# A nanobody against an Escherichia coli fimbrial chaperone

The starting nanobody sat against a fimbrial biogenesis chaperone from Escherichia coli, touching it with all three CDRs and part of its framework. All structures and binding effects here are predictions and may be mistaken. Residues are numbered sequentially along each chain, not by an antibody scheme.

Target: MQLAIRSRIKFFFRPAHLKLTPNDAYLKVTWHQEEGRIKAVNPTPYYITYNKIAVDQNKHLTPVEHGGMIPPFSSTVFALKGRTAPASKVSWVIVNDYGGYQQGESVLE

Starting design: QVQLQESGGGLVQPGGSLRLSCAASGSVSSLLFIGWYRQPPGKQREWVATILKDGTLYYADSVKGRFAISRDNAKNTVYLQMNDLKPEDTAVYYCNAMRVWENSWGQGTQVTVSS

The two are predicted to dock like this:
Amino acid sequence: MQLAIRSRIKFFFRPAHLKLTPNDAYLKVTWHQEEGRIKAVNPTPYYITYNKIAVDQNKHLTPVEHGGMIPPFSSTVFALKGRTAPASKVSWVIVNDYGGYQQGESVLE
Amino acid sequence: QVQLQESGGGLVQPGGSLRLSCAASGSVSSLLFIGWYRQPPGKQREWVATILKDGTLYYADSVKGRFAISRDNAKNTVYLQMNDLKPEDTAVYYCNAMRVWENSWGQGTQVTVSS
């Protein structure tokens, strides 16, 4: 049965040998800060798309300029909208494989 | 910097087996993941398998069930066990290691599957 596969193939070109796993790929992303920007590393074979990303410092959120996508086995740098002291958390909203949104937070190293 | 050295390639008959090794040296404590890629003759490089720092494994559909990736942390070496080899597996096999600010490629090892 190819019910979900047909829908995904129609709207999303998938390279051979890669699959989407909507419930756990974003948990594998590691987040790293440097002055004025953060870097996210995607160690999975899946594309991960962020609607929102912000550095979280005691509930004070400093958002990135633009959300974006992290391709498989790669990294993306996100510029912050303002200055921030070093923080320990990033808050995010991802777009999952079903077109919905999920929110969460991760350690910022 | 991380240096990667692949070994274990060679000529093998269809249905045979080979084990590739990727020895990592240098700044290895900051590695996030190591993967195997291959470039068949006349084709673009394609992903084969990856092992994460936490031990999670990923495989391309074309090799699932035939190839197994593993790691020996004491030797800083990642292996690719390749079983039931087919002519389509003929390629130069590359190891890639990802760090936050740098990724590294080995020079590759040739695998040829031929009668």

The binder's Phe33, Trp47 and Thr50 gathered around target Phe73. CDR2 met the target's helical Lys28 and its loop from Pro43 to Pro45, while CDR3 reached strand residues His32, Glu34, Lys39 and Ser74. Framework Asp61 formed a salt bridge with target Lys19, with the binder's similarly charged Lys64 nearby.

## The proline loop and Val41

The binder replacement Y58R was predicted to be severely damaging. Tyr58 had rested against target Thr44 and Pro45, and with arginine the binder could not be placed reliably. A flexible, charged chain is probably a poor substitute for a flat ring against proline.

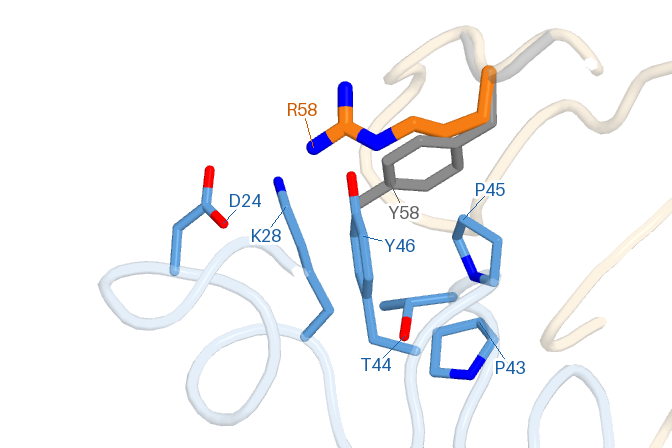
Y58R near target Thr44 and Pro45, with the old side chain gray, the new one orange and target residues blue. Throughout, dashed lines are the polar contacts of just the one model drawn; the text goes by what most predictions agree on, which may be fewer bonds.

Predicted affinity fell steeply with L32W. The binder's Leu32 had made a nonpolar contact with target Val41, and the variant had no dependable binding orientation. The much larger indole may not fit there.

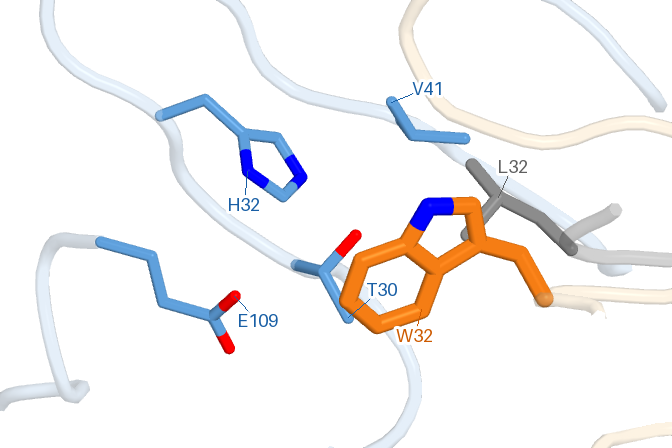
L32W beside target Thr30, His32 and Val41.

## CDR3 at Glu34, and CDR1

W101Y was expected to help, and became the best design so far. Like the tryptophan, the binder's new tyrosine lay against target Glu34 and Lys39, but it added a hydrogen bond to Glu34. A phenol suits such a site, offering a ring to the side-chain carbons and a hydroxyl to the carboxylate.

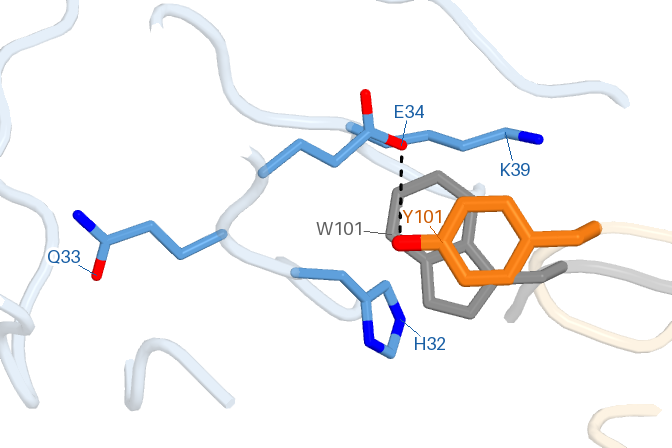
W101Y with target Glu34 and Lys39.

Removing that hydroxyl with Y101F was computed to be unfavorable. The hydrogen bond disappeared, and phenylalanine only grazed target Glu34 and Lys39, suggesting that the hydroxyl also helped seat the ring.

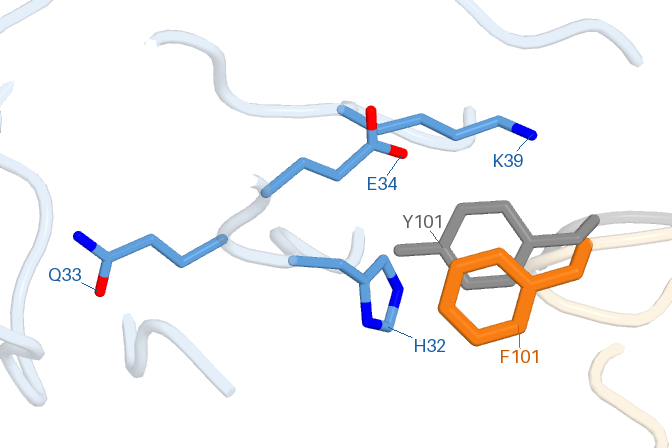
Y101F with target Glu34 and Lys39.

V28I, in CDR1, was predicted to be tolerated, but offered no clear gain and was not kept. Neither valine nor isoleucine at this binder position made lasting contact with the target.

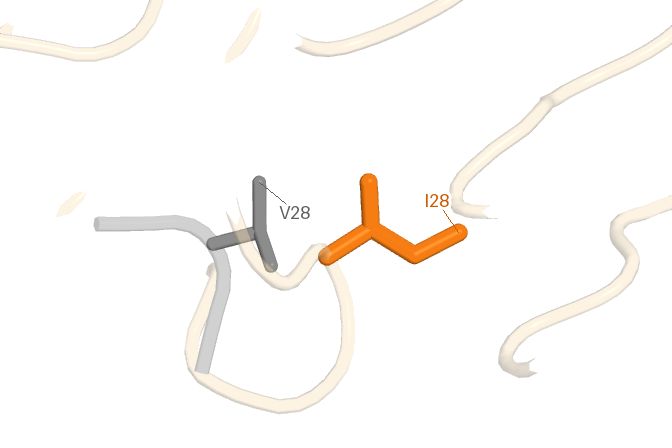
V28I, with no target residue close enough to draw.

Y101L was expected to hurt. Leucine gave up the tyrosine's contacts with target Glu34 and only brushed Lys39. With neither ring nor hydroxyl, it presumably lacked the reach and polarity for this charged pair, so Tyr101 stayed.

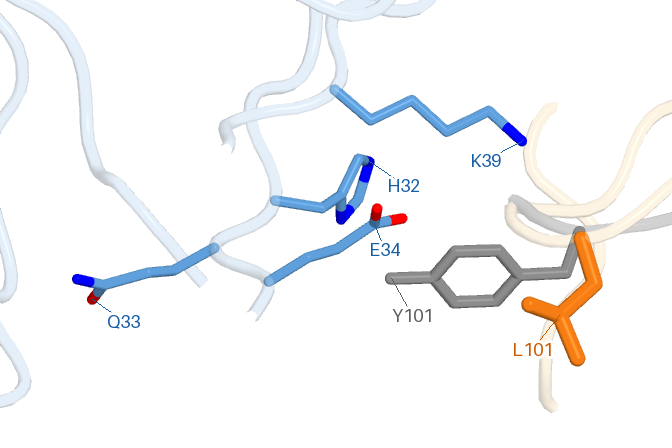
Y101L near target Glu34 and Lys39.

## CDR2, Lys28 and the proline loop

With Y58L, predicted affinity fell. The binder's leucine met target Leu20 instead of Thr44 and Pro45. That new greasy contact apparently did not repay the loss of the ring against the loop.

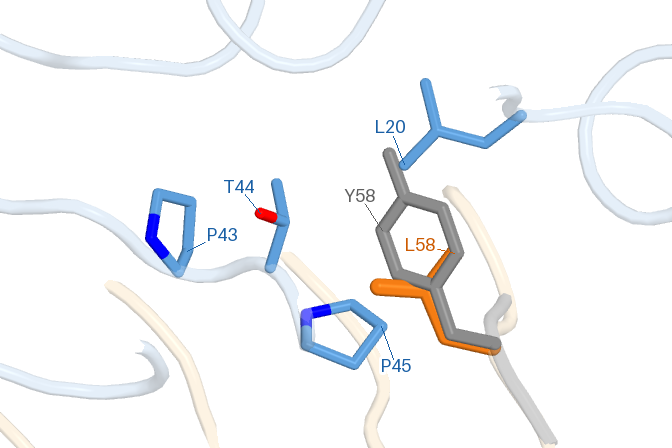
Y58L among target Leu20, Thr44 and Pro45.

L52K was computed to be highly unfavorable. Binder Leu52 had nestled against target Lys28 and Pro43, and no convincing complex emerged with lysine. Losing a compact, branched side chain could account for this, perhaps compounded by repulsion from Lys28.

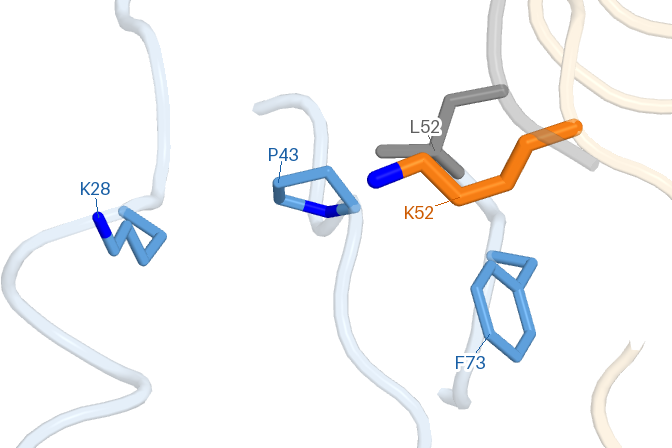
L52K next to target Lys28 and Pro43.

The small chemical step D54N was expected to hurt badly. The binder's Asp54 had formed a salt bridge with target Lys28, and asparagine left the binding mode unresolved. Since the two residues are nearly the same size, the negative charge was probably what mattered.

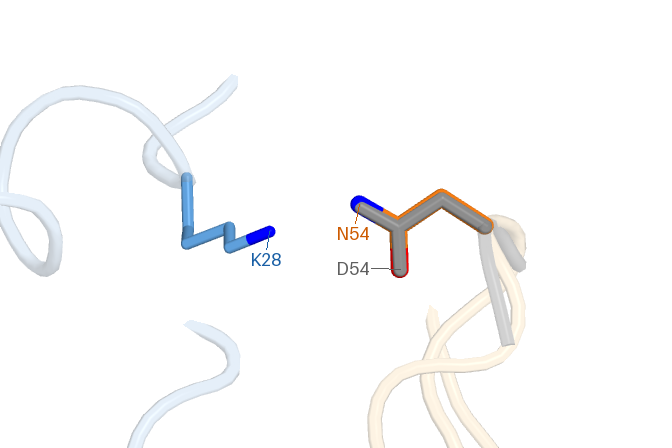
D54N facing target Lys28.

Y58I was predicted to be damaging. The binder shifted, its isoleucine touching target Leu20 and Pro45 but not Thr44, while binder Met98 picked up contact with target Ser74. Like leucine, isoleucine seemed an incomplete stand-in for the ring.

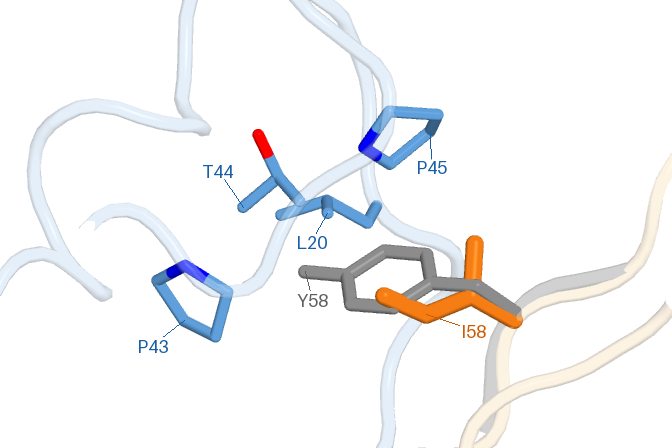
Y58I near target Leu20, Thr44 and Pro45.

## Around Pro43 and Phe73, and the flanking contacts

F33L was predicted to be advantageous and was carried forward alongside Tyr101. The binder's smaller residue kept target Pro43 but let go of Phe73, which binder Met98 now touched. Meanwhile, Tyr101 no longer rested on target Glu34. Leucine may have made room for the methionine, though these exchanges do not clearly explain the gain.

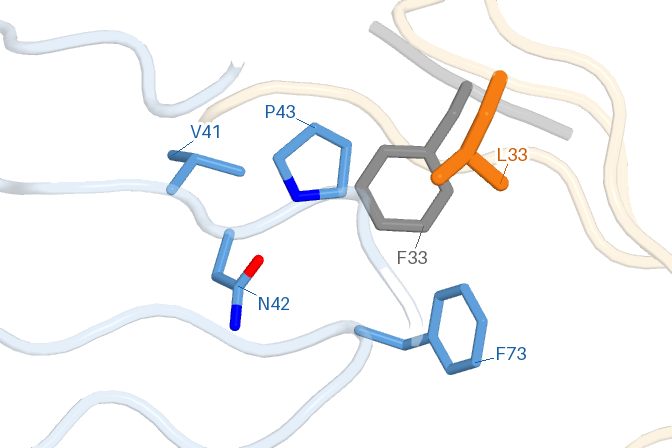
F33L beside target Pro43 and Phe73.

Predicted affinity dropped sharply with L52M. Where binder Leu52 had fitted against target Lys28 and Pro43, methionine gave no trustworthy arrangement. Both this neutral chain and the earlier lysine are long and unbranched, which points to shape rather than charge alone.

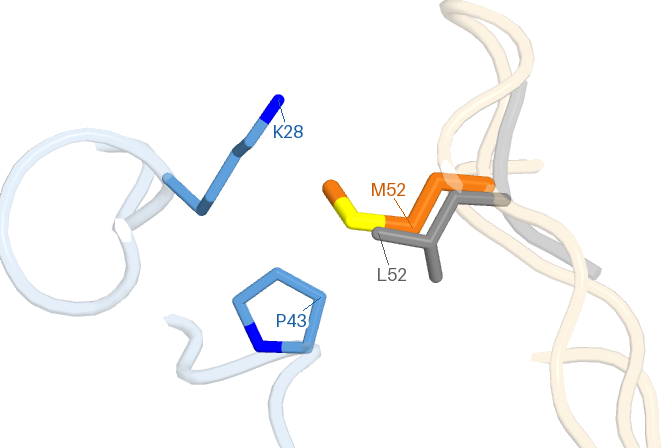
L52M beside target Lys28 and Pro43.

The reversion Y101W was computed to be strongly unfavorable. Tryptophan touched target Glu34 and Lys39, whereas tyrosine in the Leu33 design touched only Lys39. Elsewhere, however, binder Thr56 lost its packing against target Lys28, and binder Tyr58 lost a contact it had acquired with target Tyr46. The bulkier ring may have disturbed how CDR2 sat.

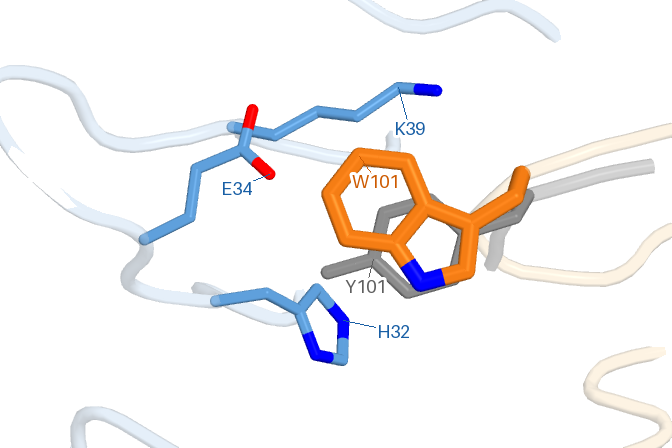
Y101W with target His32, Glu34 and Lys39.

Y58N was expected to hurt severely. Binder Tyr58 had by then covered target Thr44, Pro45 and Tyr46, and with asparagine the binder found no well-defined position. Both polar replacements here fared worse than the aliphatic ones, suggesting that the loop needs nonpolar surface, preferably a broad ring.

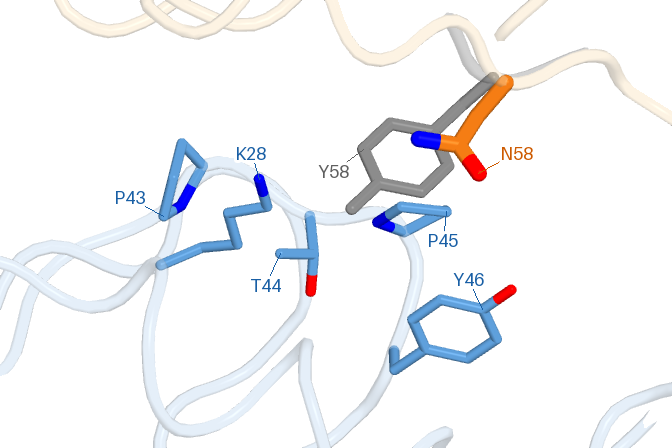
Y58N near target Thr44, Pro45 and Tyr46.

Predicted affinity rose with V28I/L33F/M98R, which became the best design so far. On the binder, Ile28 stayed clear of the target and the restored Phe33 touched both Pro43 and Phe73. Arg98 traded methionine's packing on target Phe73 for a hydrogen bond to its backbone and contact with Ser74. Binder Tyr58 left target Tyr46, and binder Lys64 again approached target Lys19. Arginine is well suited to bonding with an exposed backbone carbonyl, but the three replacements came together, so none can take the credit alone.

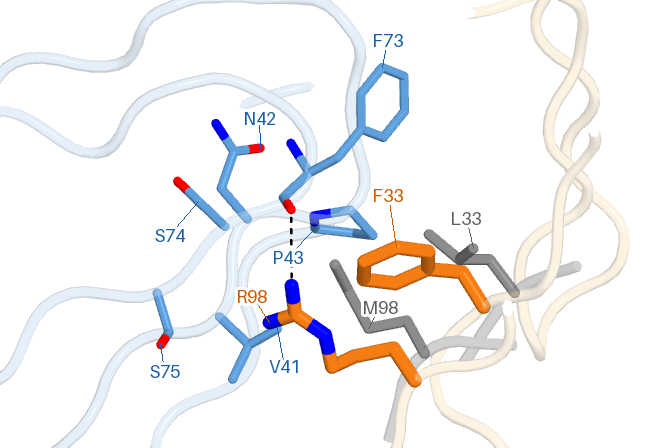
M98R and L33F near target Pro43, Phe73 and Ser74.

## CDR3 and its neighboring loops

E102D was computed to be essentially neutral and was not retained. Neither acidic side chain at this binder position engaged the target consistently, so shortening it had little to alter.

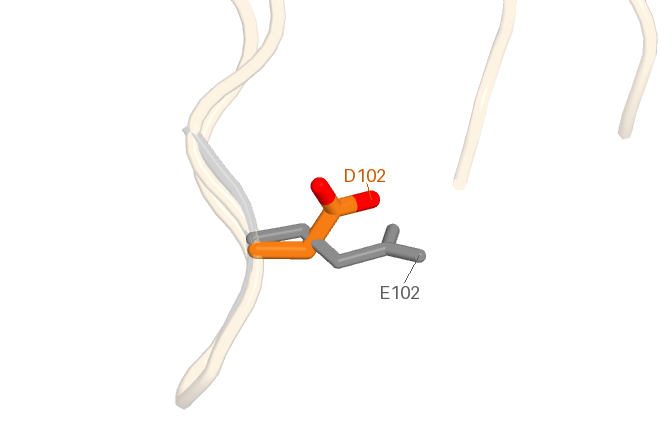
E102D, with no target residue near enough to show.

T56R was predicted to be very damaging. The binder's Thr56 had both hydrogen-bonded to target Lys28 and leaned against it, and the arginine variant could not be positioned with any certainty. A long cation probably crowds and repels the lysine that a small hydroxyl had suited.

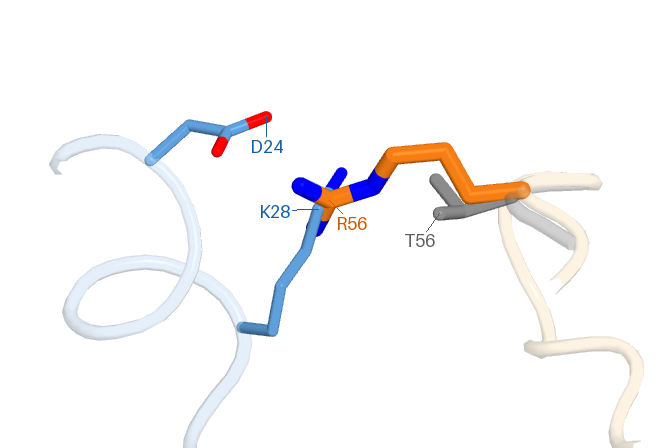
T56R near target Asp24 and Lys28.

With R98I, predicted affinity fell a long way. Binder Arg98 had reached the backbone of target Phe73 and touched Ser74, while isoleucine yielded no credible complex. Its side chain cannot donate a hydrogen bond, but neither could the workable methionine, so its short, branched shape may also be at fault.

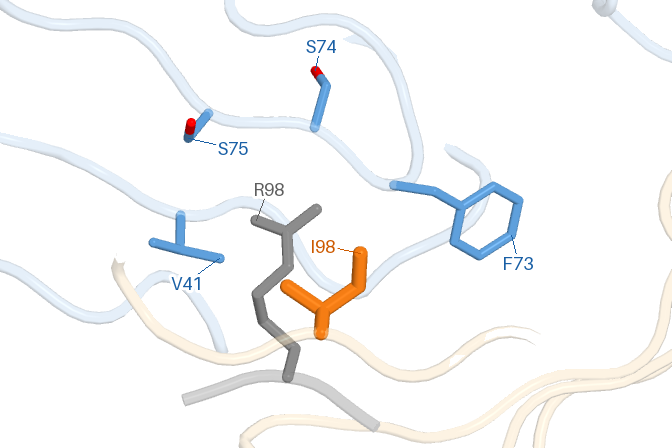
R98I beside target Phe73 and Ser74.

L32P/T56S/R98Q was expected to hurt greatly and was discarded. It altered the binder's contacts with target Val41, Lys28, Phe73 and Ser74 at once, and no reliable binding geometry remained. Proline constrains the backbone, serine lacks threonine's methyl, and glutamine is shorter than arginine and uncharged, but their effects cannot be separated.

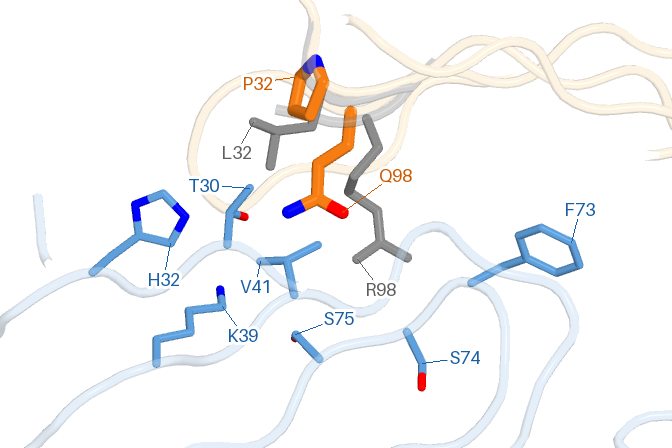
R98Q and L32P near target Val41, Phe73 and Ser74.

## What the target wants

The best design overall carried V28I/M98R/W101Y, with Phe33 back as it began. It was predicted to bind far better than the start, with a confidently modelled interface.

Final design: QVQLQESGGGLVQPGGSLRLSCAASGSISSLLFIGWYRQPPGKQREWVATILKDGTLYYADSVKGRFAISRDNAKNTVYLQMNDLKPEDTAVYYCNARRVYENSWGQGTQVTVSS

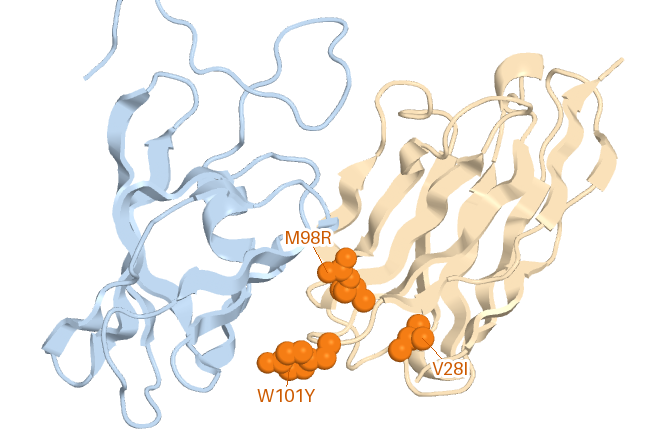
The final complex, with the target pale blue, the binder pale orange and side chains that differ from the start as orange spheres.

The predictions favor a closely matched CDR2 around target Lys28: a branched leucine at binder position 52, a negative charge at 54 and a small hydroxyl-bearing threonine at 56. Against target Thr44 and Pro45, they favor tyrosine at 58 over aliphatic and especially polar replacements.

In CDR3, they prefer tyrosine at 101 facing target Glu34 and Lys39, and a long side chain at 98, with arginine reaching the backbone of target Phe73 in the best design. In CDR1, leucine at 32 suits target Val41, and either phenylalanine or leucine at 33 can cover target Pro43, depending perhaps on the residue at 98. The binder's Trp47, Thr50, Asp61 and Val100 also carried contacts but were never varied, while conservative changes at binder positions 28 and 102 mattered little.

The models argue against tryptophan at binder positions 32 and 101, long flexible chains at 52, loss of charge at 54, and positive residues placed beside target Lys28.